# Swaps in a minibinder against a Paracoccus AsnC family transcriptional regulator

Target sequence: MRPVFVQFRCAPGKTYEVADAIYDREVVSELYSTSGDYDLIAKIYIPEEEDVGRFLAERLFDIEGINRTLTTMTFKAY

Starting binder: GFESLSAEELWELLEELAGGNASARVQMVPDDDGGVTLVVTFESEKDDIDLELWSEAQRIAEAFAEALARQ

This is the structural model for those sequences.
């Protein structure tokens, strides 16, 4: 399992609706509201063999009210 | 394939990918334990996701981390 972080910028007035939809997809481990250019940040564990972009597009990015995302992937070299 | 490339070559590929795409950023972040974490960031507007770009960046980043782990 690999952690991936996604920040969401929501349409005006849609942040609670988007947050509820994200929770209902049952793929996030943590979800927080944020200030600044983005409204929400999610921590999502994805199997390491998965294509992250396709996983997110299939599970999360079709939610209405999302205007923009910032996805952060990390790769640790020991 | 990417597995035949050195870490330096893989980093150059990541930098070229990010330089050609304003939606992508790559950074190396030193860890407390002397290791390195590679951070790859994509910004996307609704209905404007380049899945092939994300997939290629992920594959290169994975190979880079493996190459660094070997030396």
């Amino acid at each position: 399992m690999r952690p991936v972080f996604v920040q969401f910028r929501c349409a005006p007035g849609k942040t609670y609706e988007v947050a509820d939809a994200i929770y209902d997809r049952e793929v996030v481990s943590e979800l927080y509201s944020t200030s600044g250019d983005y409204d929400l940040i999610a921590k999502i564990y994805i199997p390491e063999e998965e294509d992250v972009g396709r996983f997110l597009a299939e599970r999360l990015f079709d939610i209405e009210g999302i205007n923009r995302t910032l996805t952060t992937m990390t790769f640790k070299a020991y | 394939g990417f597995e035949s490339l050195s870490a330096e070559e893989l980093w150059e590929l990541l930098e070229e990918l990010a330089g050609g795409n304003a939606s992508a950023r790559v950074q190396m972040v030193p860890d407390d334990d002397g290791g390195v974490t590679l951070v790859v960031t994509f910004e996307s507007e609704k209905d404007d996701i380049d899945l092939e770009l994300w997939s290629e960046a992920q594959r290169i980043a994975e190979a880079f981390a493996e190459a660094l782990a070997r030396q």

All structures and binding effects here are computed predictions, not measurements.

## I49T

Q: Binder loop residue Ile49 rests on target Phe61. Is predicted binding enhanced by I49T?

A: No, it is essentially unaltered. Threonine still reaches Phe61, so a smaller side chain seems sufficient. The template, meaning the best design so far, changes only when a mutant beats it.

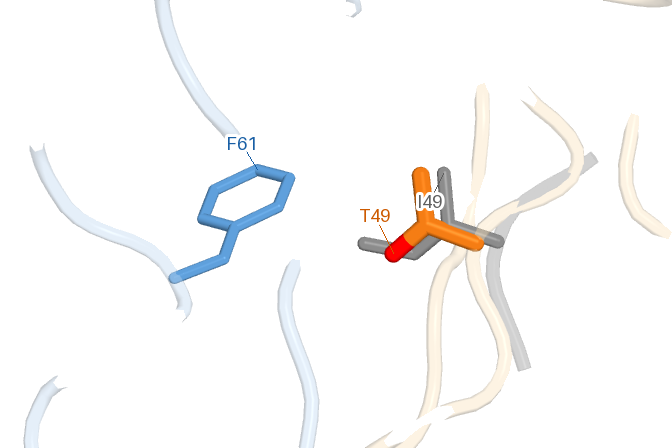
I49T beside target Phe61, with the old side chain gray, the new one orange and target residues blue. The close-ups each come from a single predicted structure, whose polar contacts are dashed; the description keeps to bonds found in a majority of the models.

## A61W

Q: Ala61, in the binder's second helix, touches target Phe75. Does A61W improve predicted affinity?

A: No, it drops sharply. Tryptophan reaches target Met73, Thr74 and Phe75, but binder Val40 and Glu62 lose Phe75. The large ring probably crowds its neighbours.

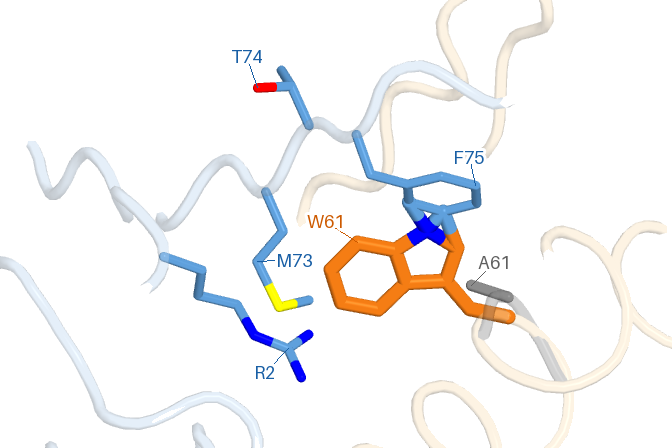
A61W with target Arg2, Met73, Thr74 and Phe75.

## V36Y and T37Y

Q: In the binder's second strand, Val36 forms a backbone hydrogen bond with target Ala77, and Thr37 touches target Thr74. What is the predicted outcome of V36Y with T37Y?

A: Binding is about unchanged. The backbone bond survives, and Tyr37 leans on target Lys76, which loses its salt bridge to binder Asp33. This end of the strand apparently accommodates rings.

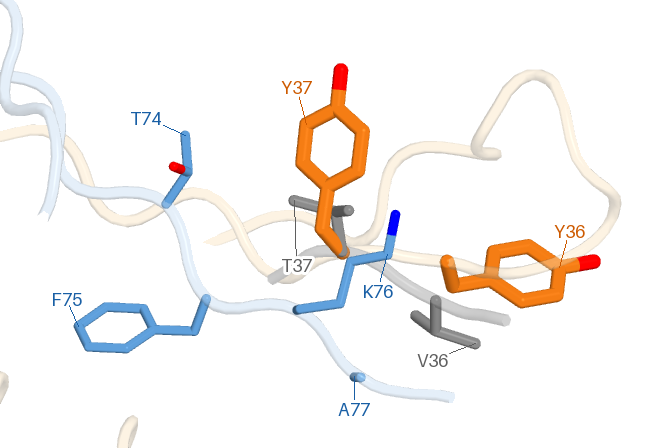
V36Y and T37Y with target Thr74, Phe75, Lys76 and Ala77.

## Q58L

Q: Binder helix residue Gln58 hydrogen-bonds to the backbone of target Glu50 and Val52, and lies against Val52 and Phe75. Is modelled binding enhanced by Q58L?

A: No, it is greatly diminished. Leucine touches target Val52, Met73 and Phe75 but cannot replace the amide's hydrogen bonds, the likely cause.

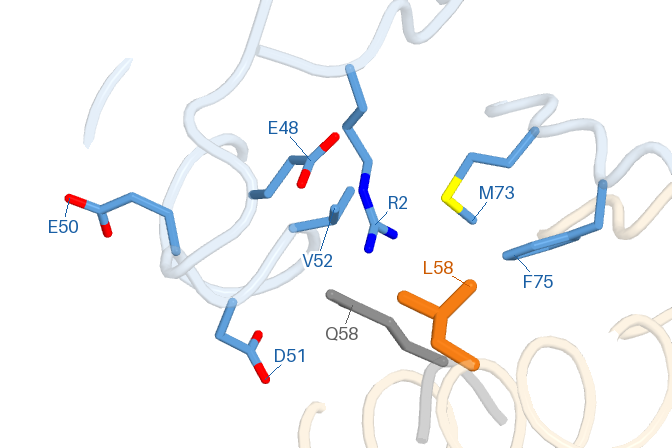
Q58L with target Glu50, Val52, Met73, Phe75 and nearby residues.

## V40I and A61E

Q: Binder Val40 pairs its backbone with target Met73 and touches Met73 and Phe75, while binder Ala61 also meets Phe75. Does V40I with A61E improve predicted affinity?

A: No, it falls steeply. Ile40 keeps valine's contacts and Glu61 gains a salt bridge to target Arg2, but binder Glu62 loses Phe75. Crowding or a partly buried charge may be responsible, though neither swap is isolated.

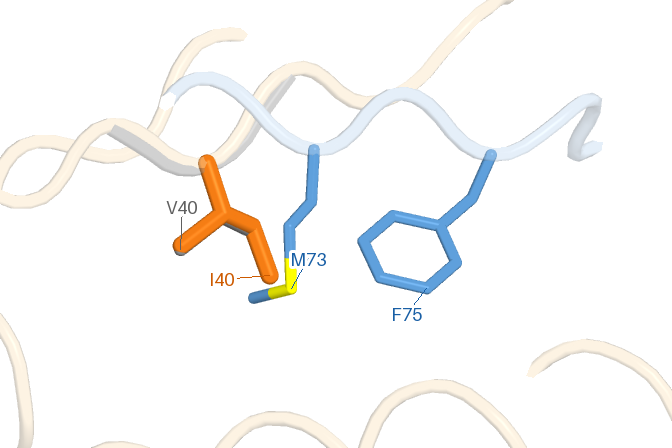
V40I with target Met73 and Phe75.

## G35S

Q: Gly35, in the binder's second strand, only grazes target Ala77. How does G35S fare in the prediction?

A: Binding is about the same. Serine reaches target Tyr78, a peripheral contact that seems to add little.

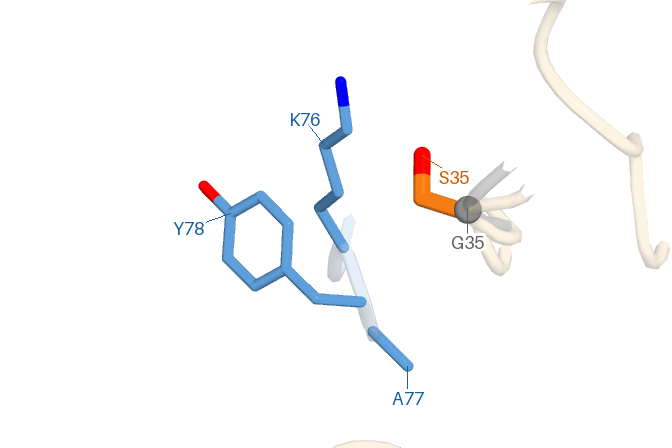
G35S with target Lys76, Ala77 and Tyr78.

## T37D

Q: Binder Thr37 sits against target Thr74. Is predicted binding enhanced by T37D?

A: No, it is diminished. Aspartate merely brushes target Phe75 and Lys76, and binder Asp33 loses its bridge to Lys76. The tyrosine mutant lost that bridge harmlessly, so poor packing or aspartate's weak preference for strands is the likelier cause.

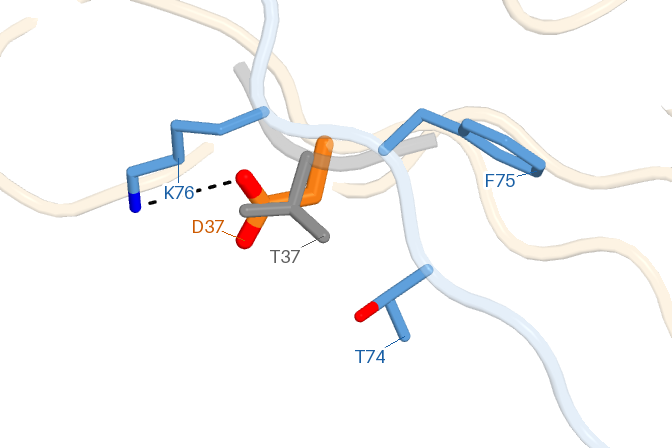
T37D with target Thr74, Phe75 and Lys76.

## E43D and Q58R

Q: Binder strand residue Glu43 hydrogen-bonds to target Tyr38 and forms a salt bridge with Arg68. Binder Gln58 bonds to the target backbone at Glu50 and Val52. Does E43D with Q58R improve computed affinity?

A: No, it drops markedly. Asp43 keeps both partners. Arg58 bonds to target Glu48 and Glu50 but gives up Val52. Leucine also lost the Val52 hydrogen bond, hinting that it matters, although either swap could contribute here.

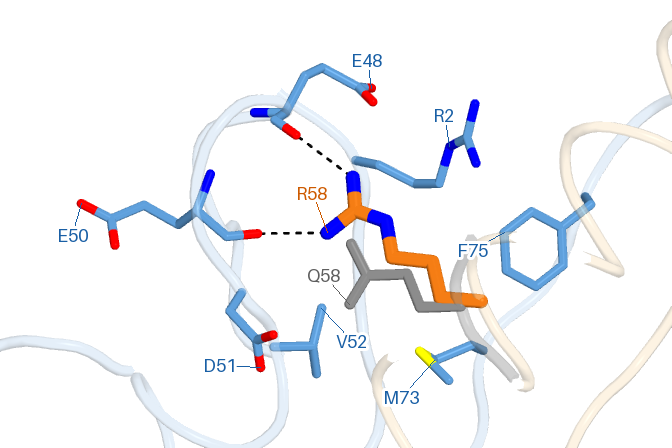
Q58R with target Glu48, Glu50, Val52, Phe75 and nearby residues.

## D33Y and F42R

Q: Binder loop residue Asp33 bridges to target Lys76. Binder strand residue Phe42 pairs its backbone with target Thr71 and touches Met73. What is predicted for D33Y with F42R?

A: Binding is severely impaired, and the binder shifts. Tyr33 finds no stable partner, while Arg42 touches target Phe61 and pairs with Thr69 instead. A charge at this hydrophobic site may push the strand out of register, but the swaps are not separated.

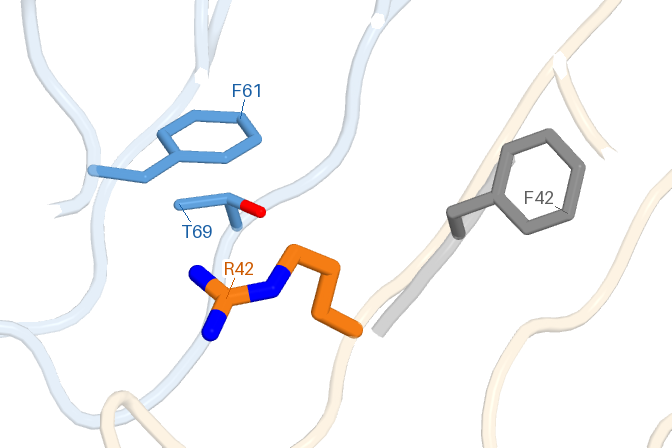
F42R with target Phe61 and Thr69, the old binder overlaid on the new pose.

## V36A and E45W

Q: Binder Val36 pairs with target Ala77, and Glu45, at the strand's other end, packs and forms a salt bridge with target Arg68. Is predicted binding enhanced by V36A with E45W?

A: No, it is essentially unaltered. Ala36 keeps its pairing and adds target Tyr78, while Trp45 lies on Arg68 without a bridge. That bridge appears dispensable, unless the new contacts offset it.

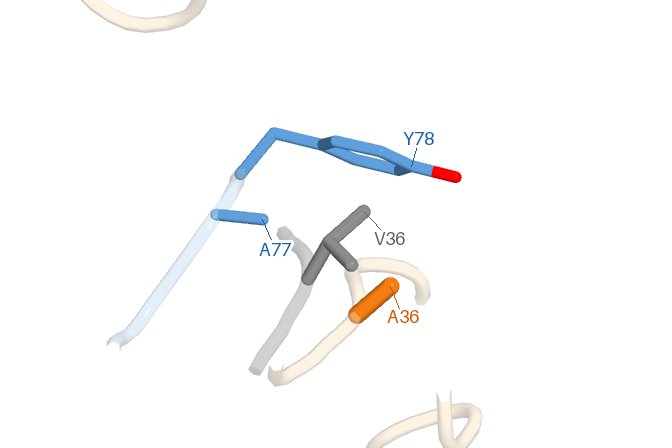
V36A with target Ala77 and Tyr78.

## F42L

Q: Binder Phe42 pairs with target Thr71 and rests its ring on Met73. Does F42L improve predicted affinity?

A: Yes, affinity improves, and this mutant becomes the template. Leucine keeps the pairing but leaves Met73, and binder Lys46 now nestles against target Asn67. A smaller hydrophobic side chain may let the strand settle better.

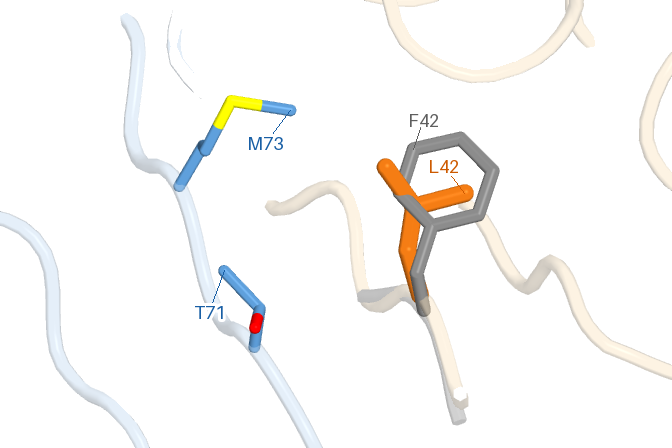
F42L with target Thr71 and Met73.

## E43D

Q: In this template, binder Glu43 bridges to target Arg68 and touches Leu70. What is the computed outcome of E43D alone?

A: Binding is impaired. Aspartate keeps both interactions, so the contacts offer no explanation. Its shorter reach or poorer fit to a strand may matter.

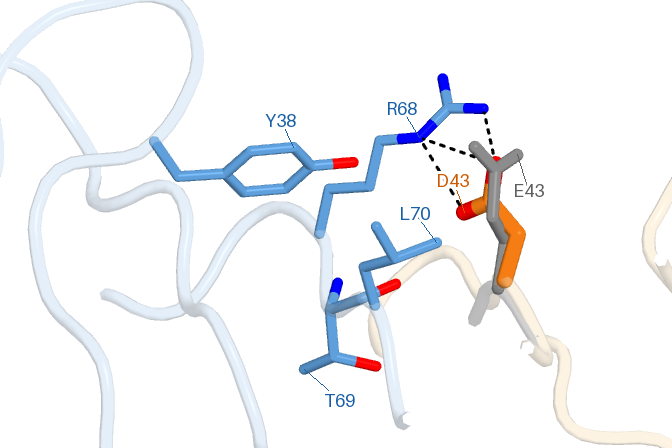
E43D with target Tyr38, Arg68, Thr69 and Leu70.

## V40F and A61M

Q: Binder Val40 touches target Met73 and Phe75, and binder Ala61 touches Phe75. Is modelled binding enhanced by V40F with A61M?

A: No, it is diminished. Met61 reaches both target residues, but Phe40 retains only its backbone bond, and binder Leu38 loses Phe75. Together the larger side chains probably overfill this space.

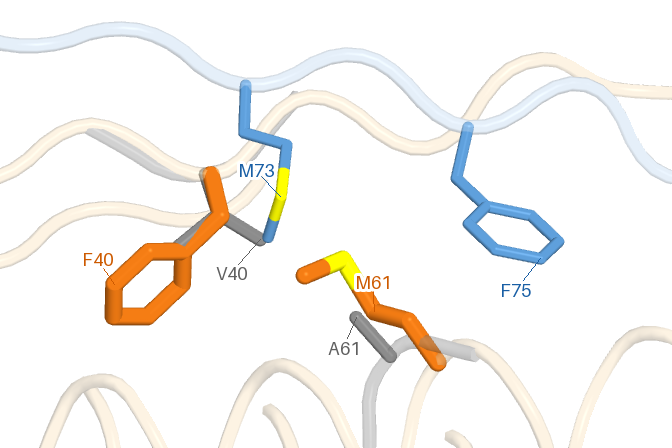
V40F and A61M with target Met73 and Phe75.

## L38V and S44F

Q: Binder strand residue Leu38 pairs with and lies against target Phe75, while binder Ser44 pairs with target Thr69. Does L38V with S44F improve predicted affinity?

A: Yes, affinity improves, and both swaps join F42L in the template. The backbone bonds persist, though neither new side chain packs on the target. Binder Glu45 gains a bridge to target Arg9, and binder Lys46 and Leu51 reach target Ile66 and Ala57, respectively. Valine and phenylalanine both suit strands and may steady this one, but their shares are unknown.

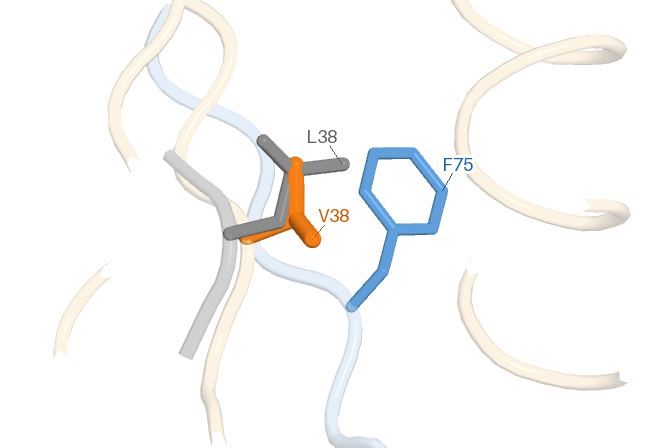
L38V with target Phe75.

## T41I and E45P

Q: Binder strand residue Thr41 touches target Leu70, and binder Glu45 now bridges to target Arg9 and Arg68. How does T41I with E45P fare in the prediction?

A: Binding is heavily impaired. Ile41 adds target Thr72, but Pro45 loses the bridges and hardly meets the target. Since tryptophan was tolerated at 45 in an earlier template, proline's backbone constraint is a plausible cause, though T41I may contribute.

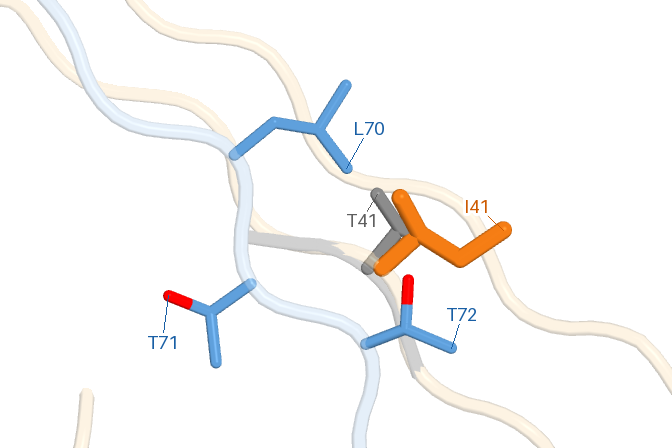
T41I with target Leu70, Thr71 and Thr72.

## I49R

Q: Binder Ile49 still rests on target Phe61. Is predicted binding enhanced by I49R?

A: No, it is greatly diminished. Arginine keeps Phe61, but binder Lys46 loses target Ile66 and binder Leu51 loses target Arg54. Threonine was tolerated earlier, so length or charge probably unsettles this hydrophobic spot.

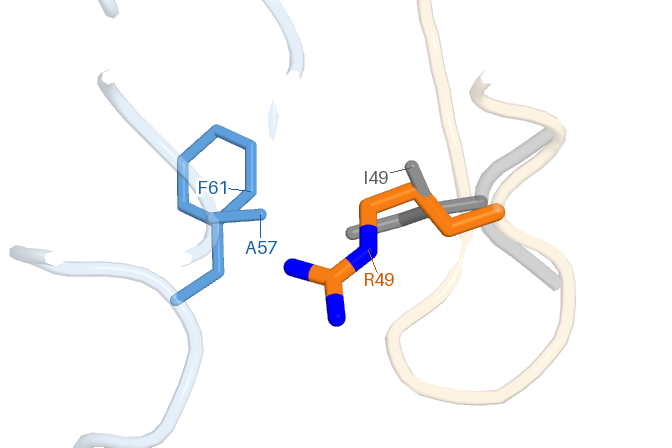
I49R with target Ala57 and Phe61.

## V36T and S55R

Q: Binder Val36 pairs with target Ala77, and binder helix residue Ser55 hydrogen-bonds to target Asp51. Does V36T with S55R improve computed affinity?

A: No, it drops sharply. Thr36 keeps its pairing, while Arg55 loses the hydrogen bond and sits near the like charge of target Arg54. Position 36 has accepted other swaps, making S55R the likelier cause.

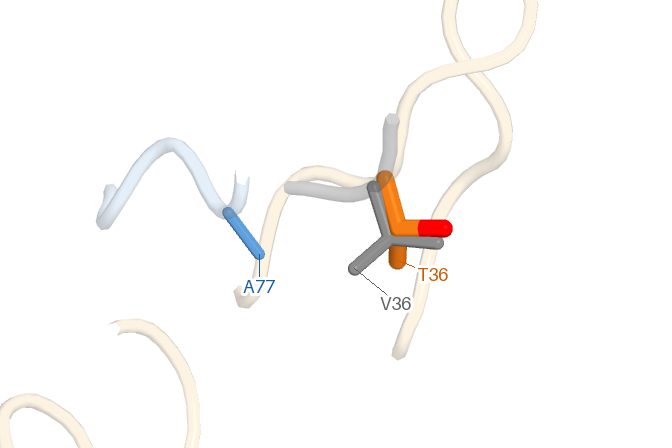
V36T with target Ala77.

## What this target wants

The best design carries L38V, F42L and S44F, and is predicted to bind far better than the start, with a confidently modelled interface.

Final binder: GFESLSAEELWELLEELAGGNASARVQMVPDDDGGVTVVVTLEFEKDDIDLELWSEAQRIAEAFAEALARQ

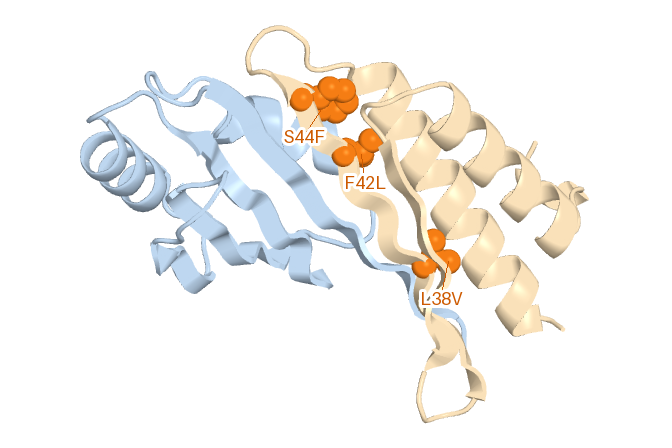
The final complex, target pale blue and binder pale orange, with side chains that differ from the start as orange spheres.

The predictions favor a binder strand, residues 36 to 44, paired backbone to backbone with target Thr69 through Ala77. Along it they favor valine at 38 together with phenylalanine at 44, compact hydrophobic side chains at 40 and 42, and glutamate at 43 facing target Arg68. Positions 35 and 36 look permissive.

In the binder's helix, they favor glutamine at 58 for the target backbone at Glu50 and Val52, a small residue at 61 against target Phe75, and probably serine at 55 for target Asp51. Binder Trp54, never swapped, covers a hydrophobic patch including target Val52, Leu56 and Phe61, and binder position 49 suits a compact, uncharged side chain beside it.

The predictions argue against bulk at binder position 61, aspartate at 37 or 43, and arginine at 49. With less certainty, because these swaps came in pairs, they also disfavor bulk at 40, proline at 45, and arginine at 42, 55 or 58.